The surface this nanobody covers on its target, a MIP18 family-like domain-containing protein, is a group of strands and their adjoining loops. It is rich in acidic side chains, with an arginine and several nonpolar residues among them.

Target sequence: MAEITKEQVLKVLERVNDPELRVNIVDLGLVYDVEITEDNNVGIDMTLTYPGCPIGPLIQMQVEAALKSIPGVNQVDVRFVWDPPWTPDRMSERLKKARQMGLI

Starting binder sequence: EVQLVESGGGLVQPGGSLTLSCAASGFTVSDWRMAWYRQAPGKKRELVAYIWRTGITNYMKSVKGRFTISRDNAKNSVYLQMNSLRAEDTAVYYCAAAWRLRRVDYWGQGTLVTVSS

Computed backbone of the complex, before any changes:
Amino acid sequence: MAEITKEQVLKVLERVNDPELRVNIVDLGLVYDVEITEDNNVGIDMTLTYPGCPIGPLIQMQVEAALKSIPGVNQVDVRFVWDPPWTPDRMSERLKKARQMGLI
Amino acid sequence: EVQLVESGGGLVQPGGSLTLSCAASGFTVSDWRMAWYRQAPGKKRELVAYIWRTGITNYMKSVKGRFTISRDNAKNSVYLQMNSLRAEDTAVYYCAAAWRLRRVDYWGQGTLVTVSS
């Protein structure tokens, strides 16, 4: 009987990349909220770097697949949200430093 | 224009049952996360139950097993069946619609439920 945690959810979501930026969606700060129910259902609020991004459906499909790979996950509910709008300030500190240094 | 209109509140004895209804207009309830909240006098409004787009439901611990949230997509409506009512269930009950987790976008006006002998 496995207890699913937010840490475990975020770790598997690190496998999902924004294919244009080639950076995982967690480091990009695209995951706004996670809820895990007692029945192991997982709700995700996430965004994209801009509204109308044509790769949104692909990313959603990859997020759903990653979550369903967690043993014990029942159903998933993924939502794209646009408020607040994403800004680069939401990137992880590791990613921000790499950008400042010209590495990406 | 988005509207949520609750009905079905009233006075009921402990152990009794009520069904609350929430008729929605201006959006499709099955596309949204729908919820019931309640607010007792002098207390903060609290989440009672929700139903997500996919049909996933969840309940606060004190009502689990007694209350059932459901929806009827054809009538664009959400319901809260309340059984085995207790005095502590007395509150104004609000229908709520949310696109994101933990943030309500639209509220109804509320319907009063009083559980008293």

Every structure and outcome here is computed, so each verdict comes from a prediction rather than an assay. Residues are numbered sequentially along each chain, not by an antibody scheme. All substitutions are in the binder, and each variant is compared with the current lead, initially the starting design.

The p.Arg100Met variant is predicted to bind worse than the current lead. In CDR3, Arg100 rests against target Val81 and Asp83 and hydrogen-bonds to the Asp83 backbone. Methionine has neither the charge nor the side-chain hydrogen-bond donors, a plausible handicap here, though the variant cannot be placed reliably on the target.

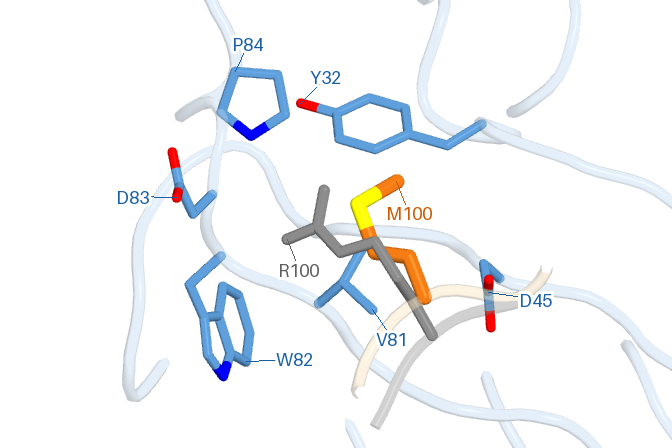
The p.Arg100Met site near target Val81 and Asp83, with the old side chain gray, the new one orange and target residues blue. These views use one predicted model apiece and draw its polar contacts as dashes; the description keeps to bonds found in a majority of the models.

With p.Trp99Asp and p.Leu101Asp, the binder is expected to bind far less strongly. In the current lead, CDR3 residue Trp99 lies against target Arg79 and hydrogen-bonds to the Phe80 backbone, while binder Leu101 covers the target strands at Asp33 to Glu35 and Gly43 to Asp45. No dependable pose emerges. Lost packing and repulsion from the acidic surface are likely causes, but neither substitution can be singled out.

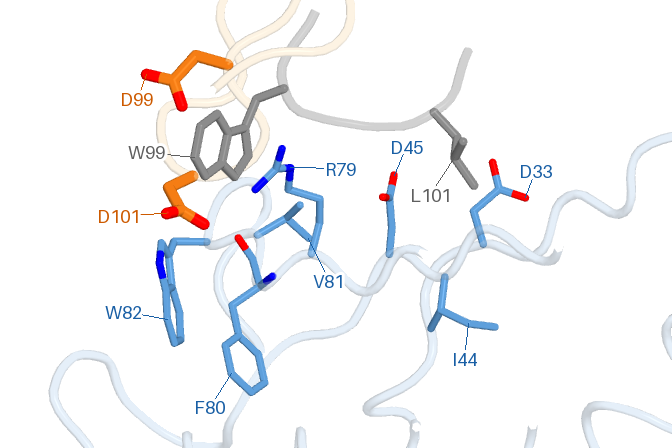
The p.Trp99Asp and p.Leu101Asp variant laid onto the earlier pose, near target Asp33, Asp45 and Arg79.

The binder carrying p.Trp99Tyr and p.Arg100Thr falls far short of the current lead in predicted binding. Its position on the target is uncertain. A smaller ring and a short, neutral side chain may together fail to reach the target stretch from Arg79 to Asp83.

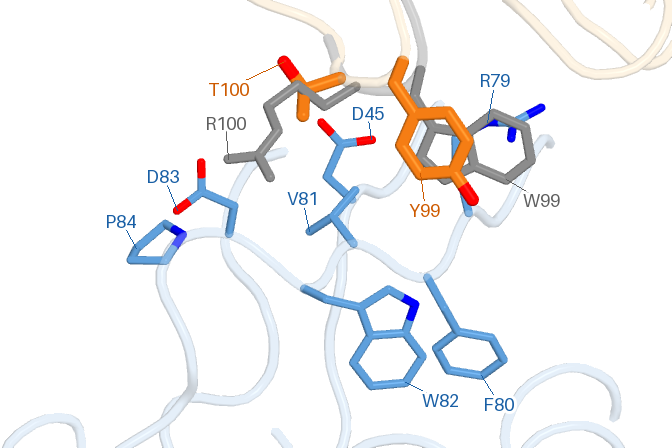
The p.Trp99Tyr and p.Arg100Thr sites beside target Arg79, Phe80, Val81 and Asp83.

With p.Arg53Asn and p.Trp99Arg, predicted affinity stays about the same. In CDR2, Arg53 forms a salt bridge with target Asp77 but sits near the like charge of target Arg79. Asn53 gives up both interactions and packs against Arg79. Binder Arg99 replaces the tryptophan's contacts with a backbone hydrogen bond to Arg79, and binder Arg100 gains contacts with target Tyr32 and Asp33. Gains and losses seem to cancel, and the current lead stays.

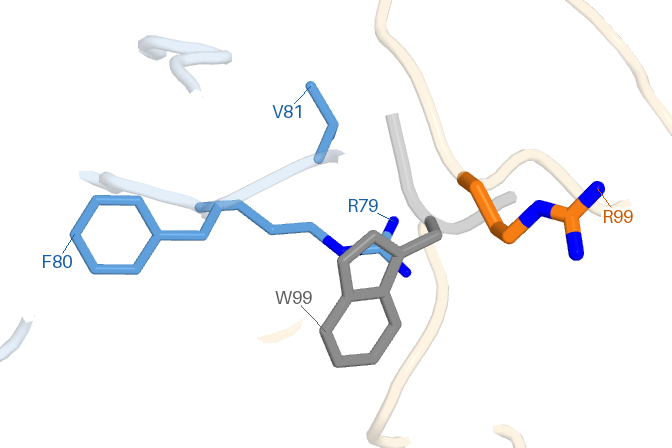
The p.Trp99Arg site beside target Arg79, Phe80 and Val81.

Owing to p.Arg100Leu and p.Arg102Ser, the modelled complex weakens greatly. CDR3 residue Arg102 normally forms a salt bridge with target Asp33 and a hydrogen bond to the Val34 backbone. The new contacts cannot be read with confidence, but removing two positive charges probably makes the loop a poorer match for its acidic surroundings.

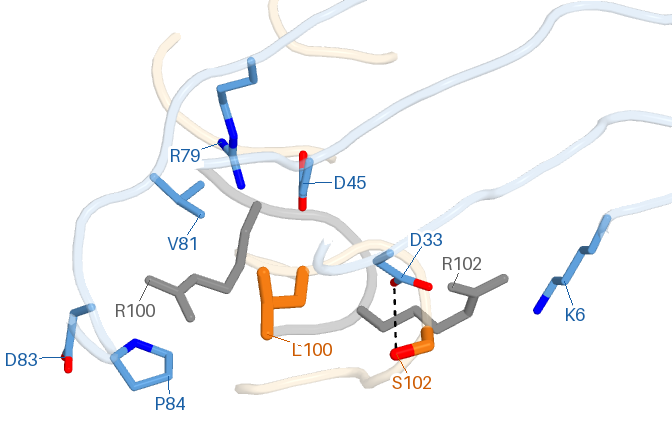
The p.Arg100Leu and p.Arg102Ser sites near target Asp33, Val81 and Asp83.

Set against the current lead, p.Arg33Tyr is judged far worse in computed binding. Binder Arg33, in CDR1, forms salt bridges with target Asp45 and Asp77. Neutral tyrosine cannot replace these, which may be why no convincing pose is found.

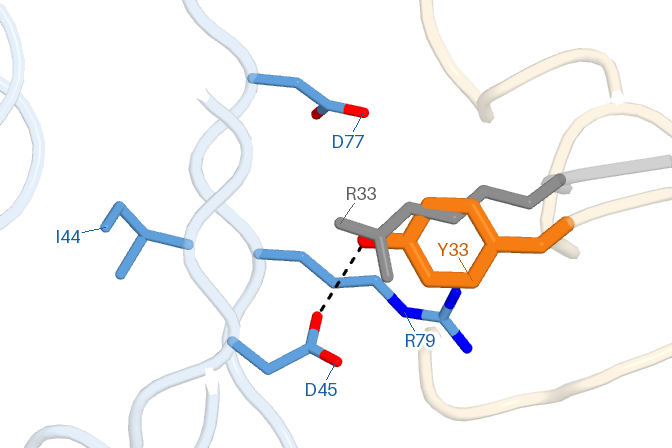
The p.Arg33Tyr site near target Asp45, Asp77 and Arg79.

If the binder takes p.Arg100Lys and p.Leu101Phe, it is predicted to bind more strongly. Lys100 keeps the contact with target Val81 and the hydrogen bond to the Asp83 backbone. Phe101 covers much the same strand surface as leucine, perhaps more fully with its flat ring, and keeps a backbone hydrogen bond to target Asp45. Target Glu35 trades a hydrogen bond from binder Tyr50 for a salt bridge with binder Arg102, and binder Trp99 gains a backbone hydrogen bond to target Arg79. This variant becomes the current lead.

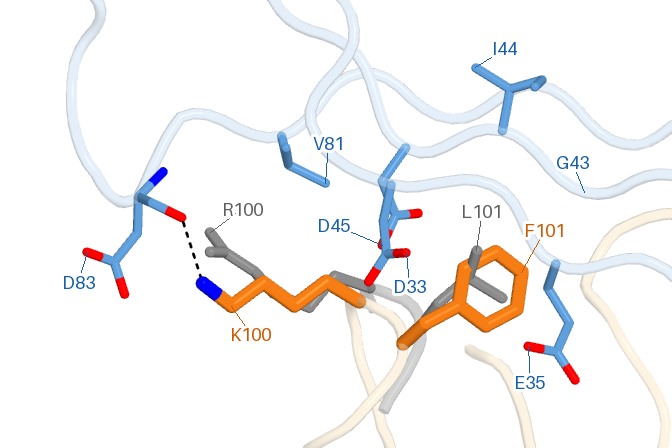
The p.Arg100Lys and p.Leu101Phe sites near target Glu35, Asp45, Val81 and Asp83.

Next comes p.Phe101Leu, which greatly underperforms the current lead in predicted binding and yields no trustworthy pose. Restoring leucine while keeping Lys100 isolates position 101. It suggests that the ring's packing on the target strands drives the preceding gain.

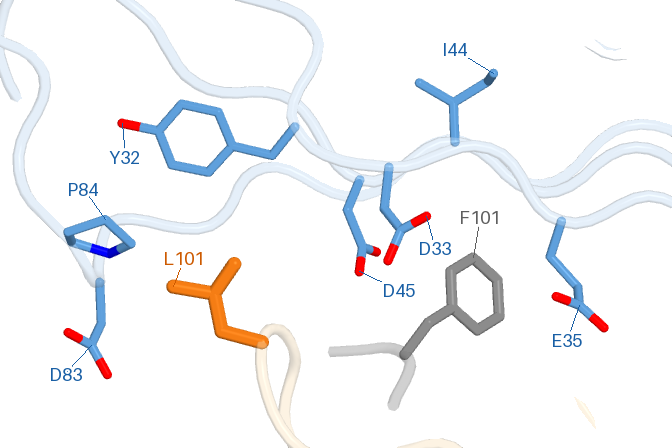
The p.Phe101Leu variant laid onto the earlier pose, near target Asp33, Glu35 and Asp45.

With p.Trp32Tyr, affinity is expected to decrease. Binder Trp32, in CDR1, only grazes target Arg79, and tyrosine makes no lasting contact. Binder Phe101 also loses its packing against target Asp33. The tryptophan may help shape the binding loops, since its direct contact explains little.

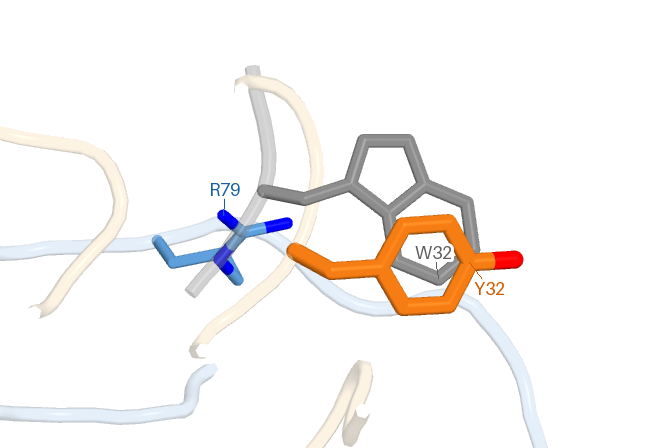
The p.Trp32Tyr site beside target Arg79.

After p.Arg53Glu and p.Phe101Leu, the modelled complex remains about as stable as before. Glu53 turns a like-charge encounter with target Arg79 into a salt bridge, although it lies near target Asp77. Leu101 lacks the ring's contacts with target Gly43 and Ile44. Because p.Phe101Leu alone fares so poorly, the glutamate appears to compensate. The current lead is unchanged.

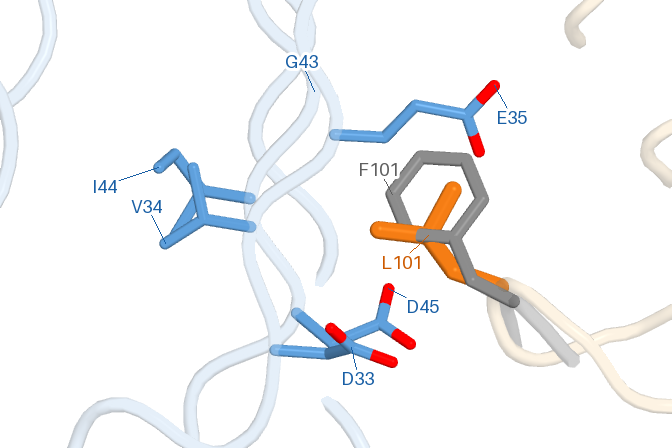
The p.Phe101Leu site over target Asp33 to Glu35 and Gly43 to Asp45.

The p.Arg33Ser variant is judged far worse in predicted binding. In the current lead, Arg33 pairs with target Asp45 and leans on target Arg79, whereas the serine variant has no well-defined placement. With both a large and a small neutral residue faring badly, the arginine's charge and reach seem to matter.

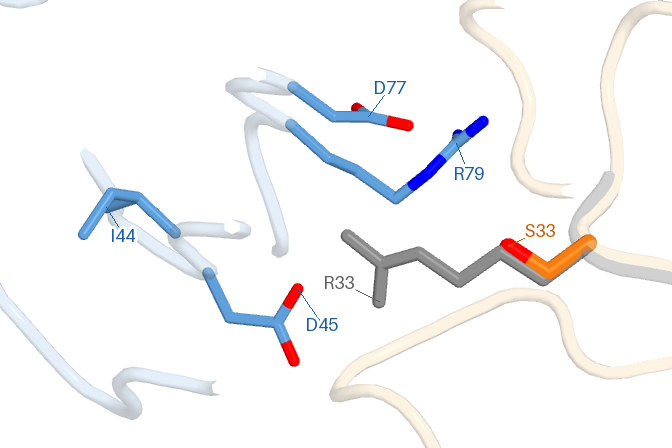
The p.Arg33Ser variant laid onto the earlier pose, near target Asp45, Asp77 and Arg79.

Given p.Arg53Glu and p.Lys100Arg, the binder is predicted to bind far more strongly. Glu53 again pairs with target Arg79, now with binder Phe101 in place. Arg100 keeps the lysine's contacts and adds packing on target Tyr32 and Asp45, along with a salt bridge to target Asp33, which binder Arg102 relinquishes. Better charge matching at both sites may contribute, and both substitutions pass into the current lead.

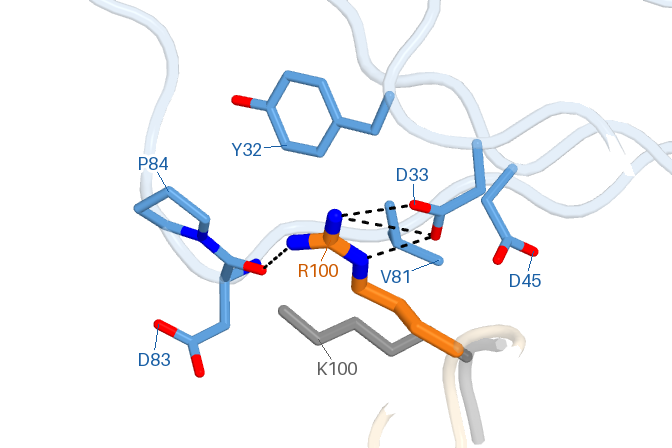
The p.Lys100Arg site among target Tyr32, Asp33, Asp45, Val81 and Asp83.

The binder carrying p.Tyr50Asn outperforms the current lead in computed binding. Neither residue at this CDR2 position makes a persistent target contact in this background. However, binder Asn58 gains hydrogen bonds to target Thr37 and Asn41, while binder Lys61 leaves target Glu38. The effect seems indirect, with the smaller side chain perhaps letting Asn58 settle closer. The substitution is carried forward.

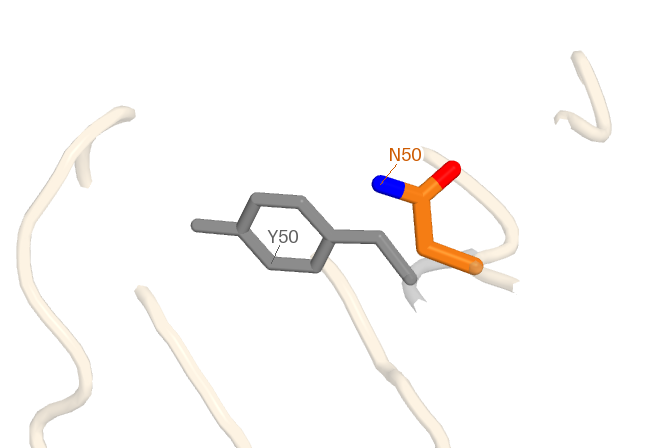
The p.Tyr50Asn site, with no target residue close enough to be drawn.

With p.Ile56Trp and p.Asn58Glu, predicted affinity drops sharply. In the current lead's CDR2, Ile56 nestles against target Asn41 and Gln75, and binder Asn58 supplies the hydrogen bonds just described. Neither replacement holds a steady contact, and the binder adopts a different pose. Added bulk, added negative charge or both could be responsible.

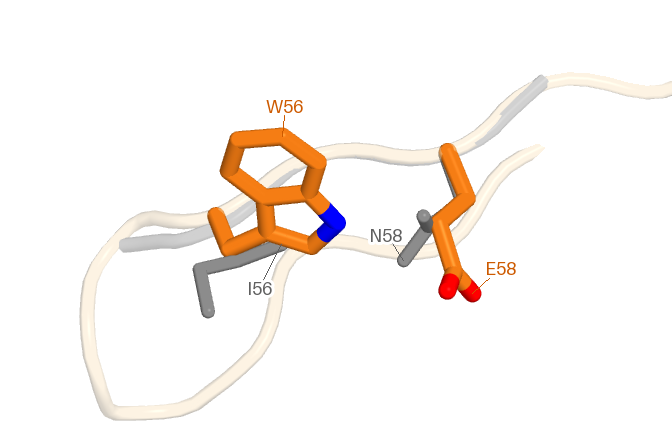
The p.Ile56Trp and p.Asn58Glu sites, with the old binder laid onto the new pose and no target residue near enough to draw.

Owing to p.Arg100His, the modelled complex weakens. Histidine still touches target Val81 and hydrogen-bonds to the Asp83 backbone, but loses the packing on target Tyr32 and Asp45 and the salt bridge to Asp33. Shorter and mostly neutral, it seems to do only part of the arginine's job.

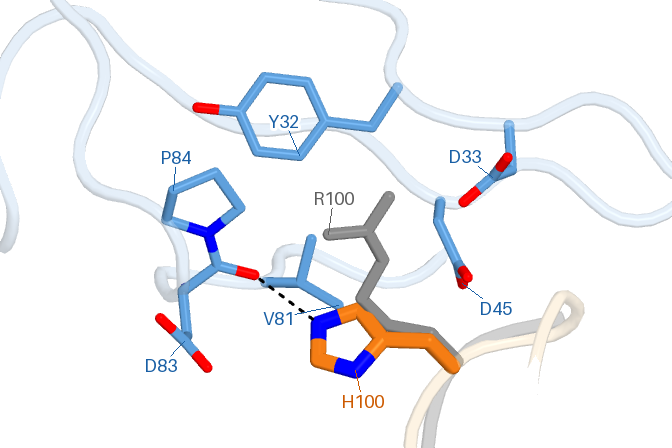
The p.Arg100His site near target Tyr32, Asp33, Val81 and Asp83.

The variant with p.Asp31Tyr and p.Arg100Phe is judged far worse in predicted binding. In CDR1, the backbone hydrogen bond from Asp31 to target Arg79 gives way to a glancing touch, while Phe100 retains only the contact with target Val81. Binder Glu53 also loses its salt bridge, and binder Phe101 its backbone hydrogen bond. The loss of Arg100 probably contributes, though the two effects cannot be separated.

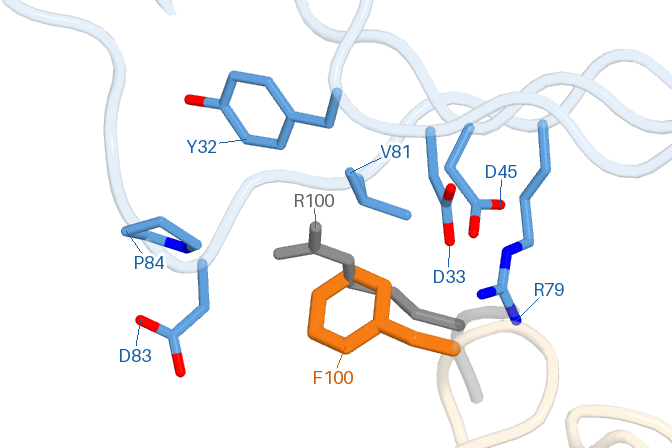
The p.Arg100Phe site near target Tyr32, Asp33, Asp45 and Val81.

The best design overall carries p.Tyr50Asn, p.Arg53Glu and p.Leu101Phe, with position 100 back at its original arginine. It is predicted to bind far better than the starting design.

Final binder sequence: EVQLVESGGGLVQPGGSLTLSCAASGFTVSDWRMAWYRQAPGKKRELVANIWETGITNYMKSVKGRFTISRDNAKNSVYLQMNSLRAEDTAVYYCAAAWRFRRVDYWGQGTLVTVSS

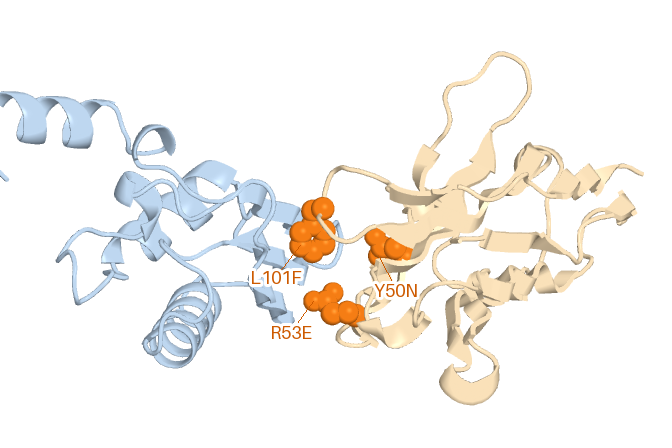
The whole final complex, with the target pale blue, the binder pale orange and side chains that differ from the start as orange spheres.

Against this target, the predictions favor matching charges locally. Arginines at binder positions 33 and 100 engage the acidic strands, Arg102 pairs with target Glu35, and a glutamate at position 53 suits target Arg79. They also favor phenylalanine at 101 to cover the strands, and asparagine over tyrosine at 50, with binder Ile56 and Asn58 kept beside target Asn41. Tryptophan is preferred to tyrosine at binder position 32, whereas Trp99 can give way to arginine, at least alongside Asn53. The changes to avoid are neutral replacements for Arg33 or Arg100, paired aspartates at 99 and 101, and added bulk at 56 combined with an acid at 58.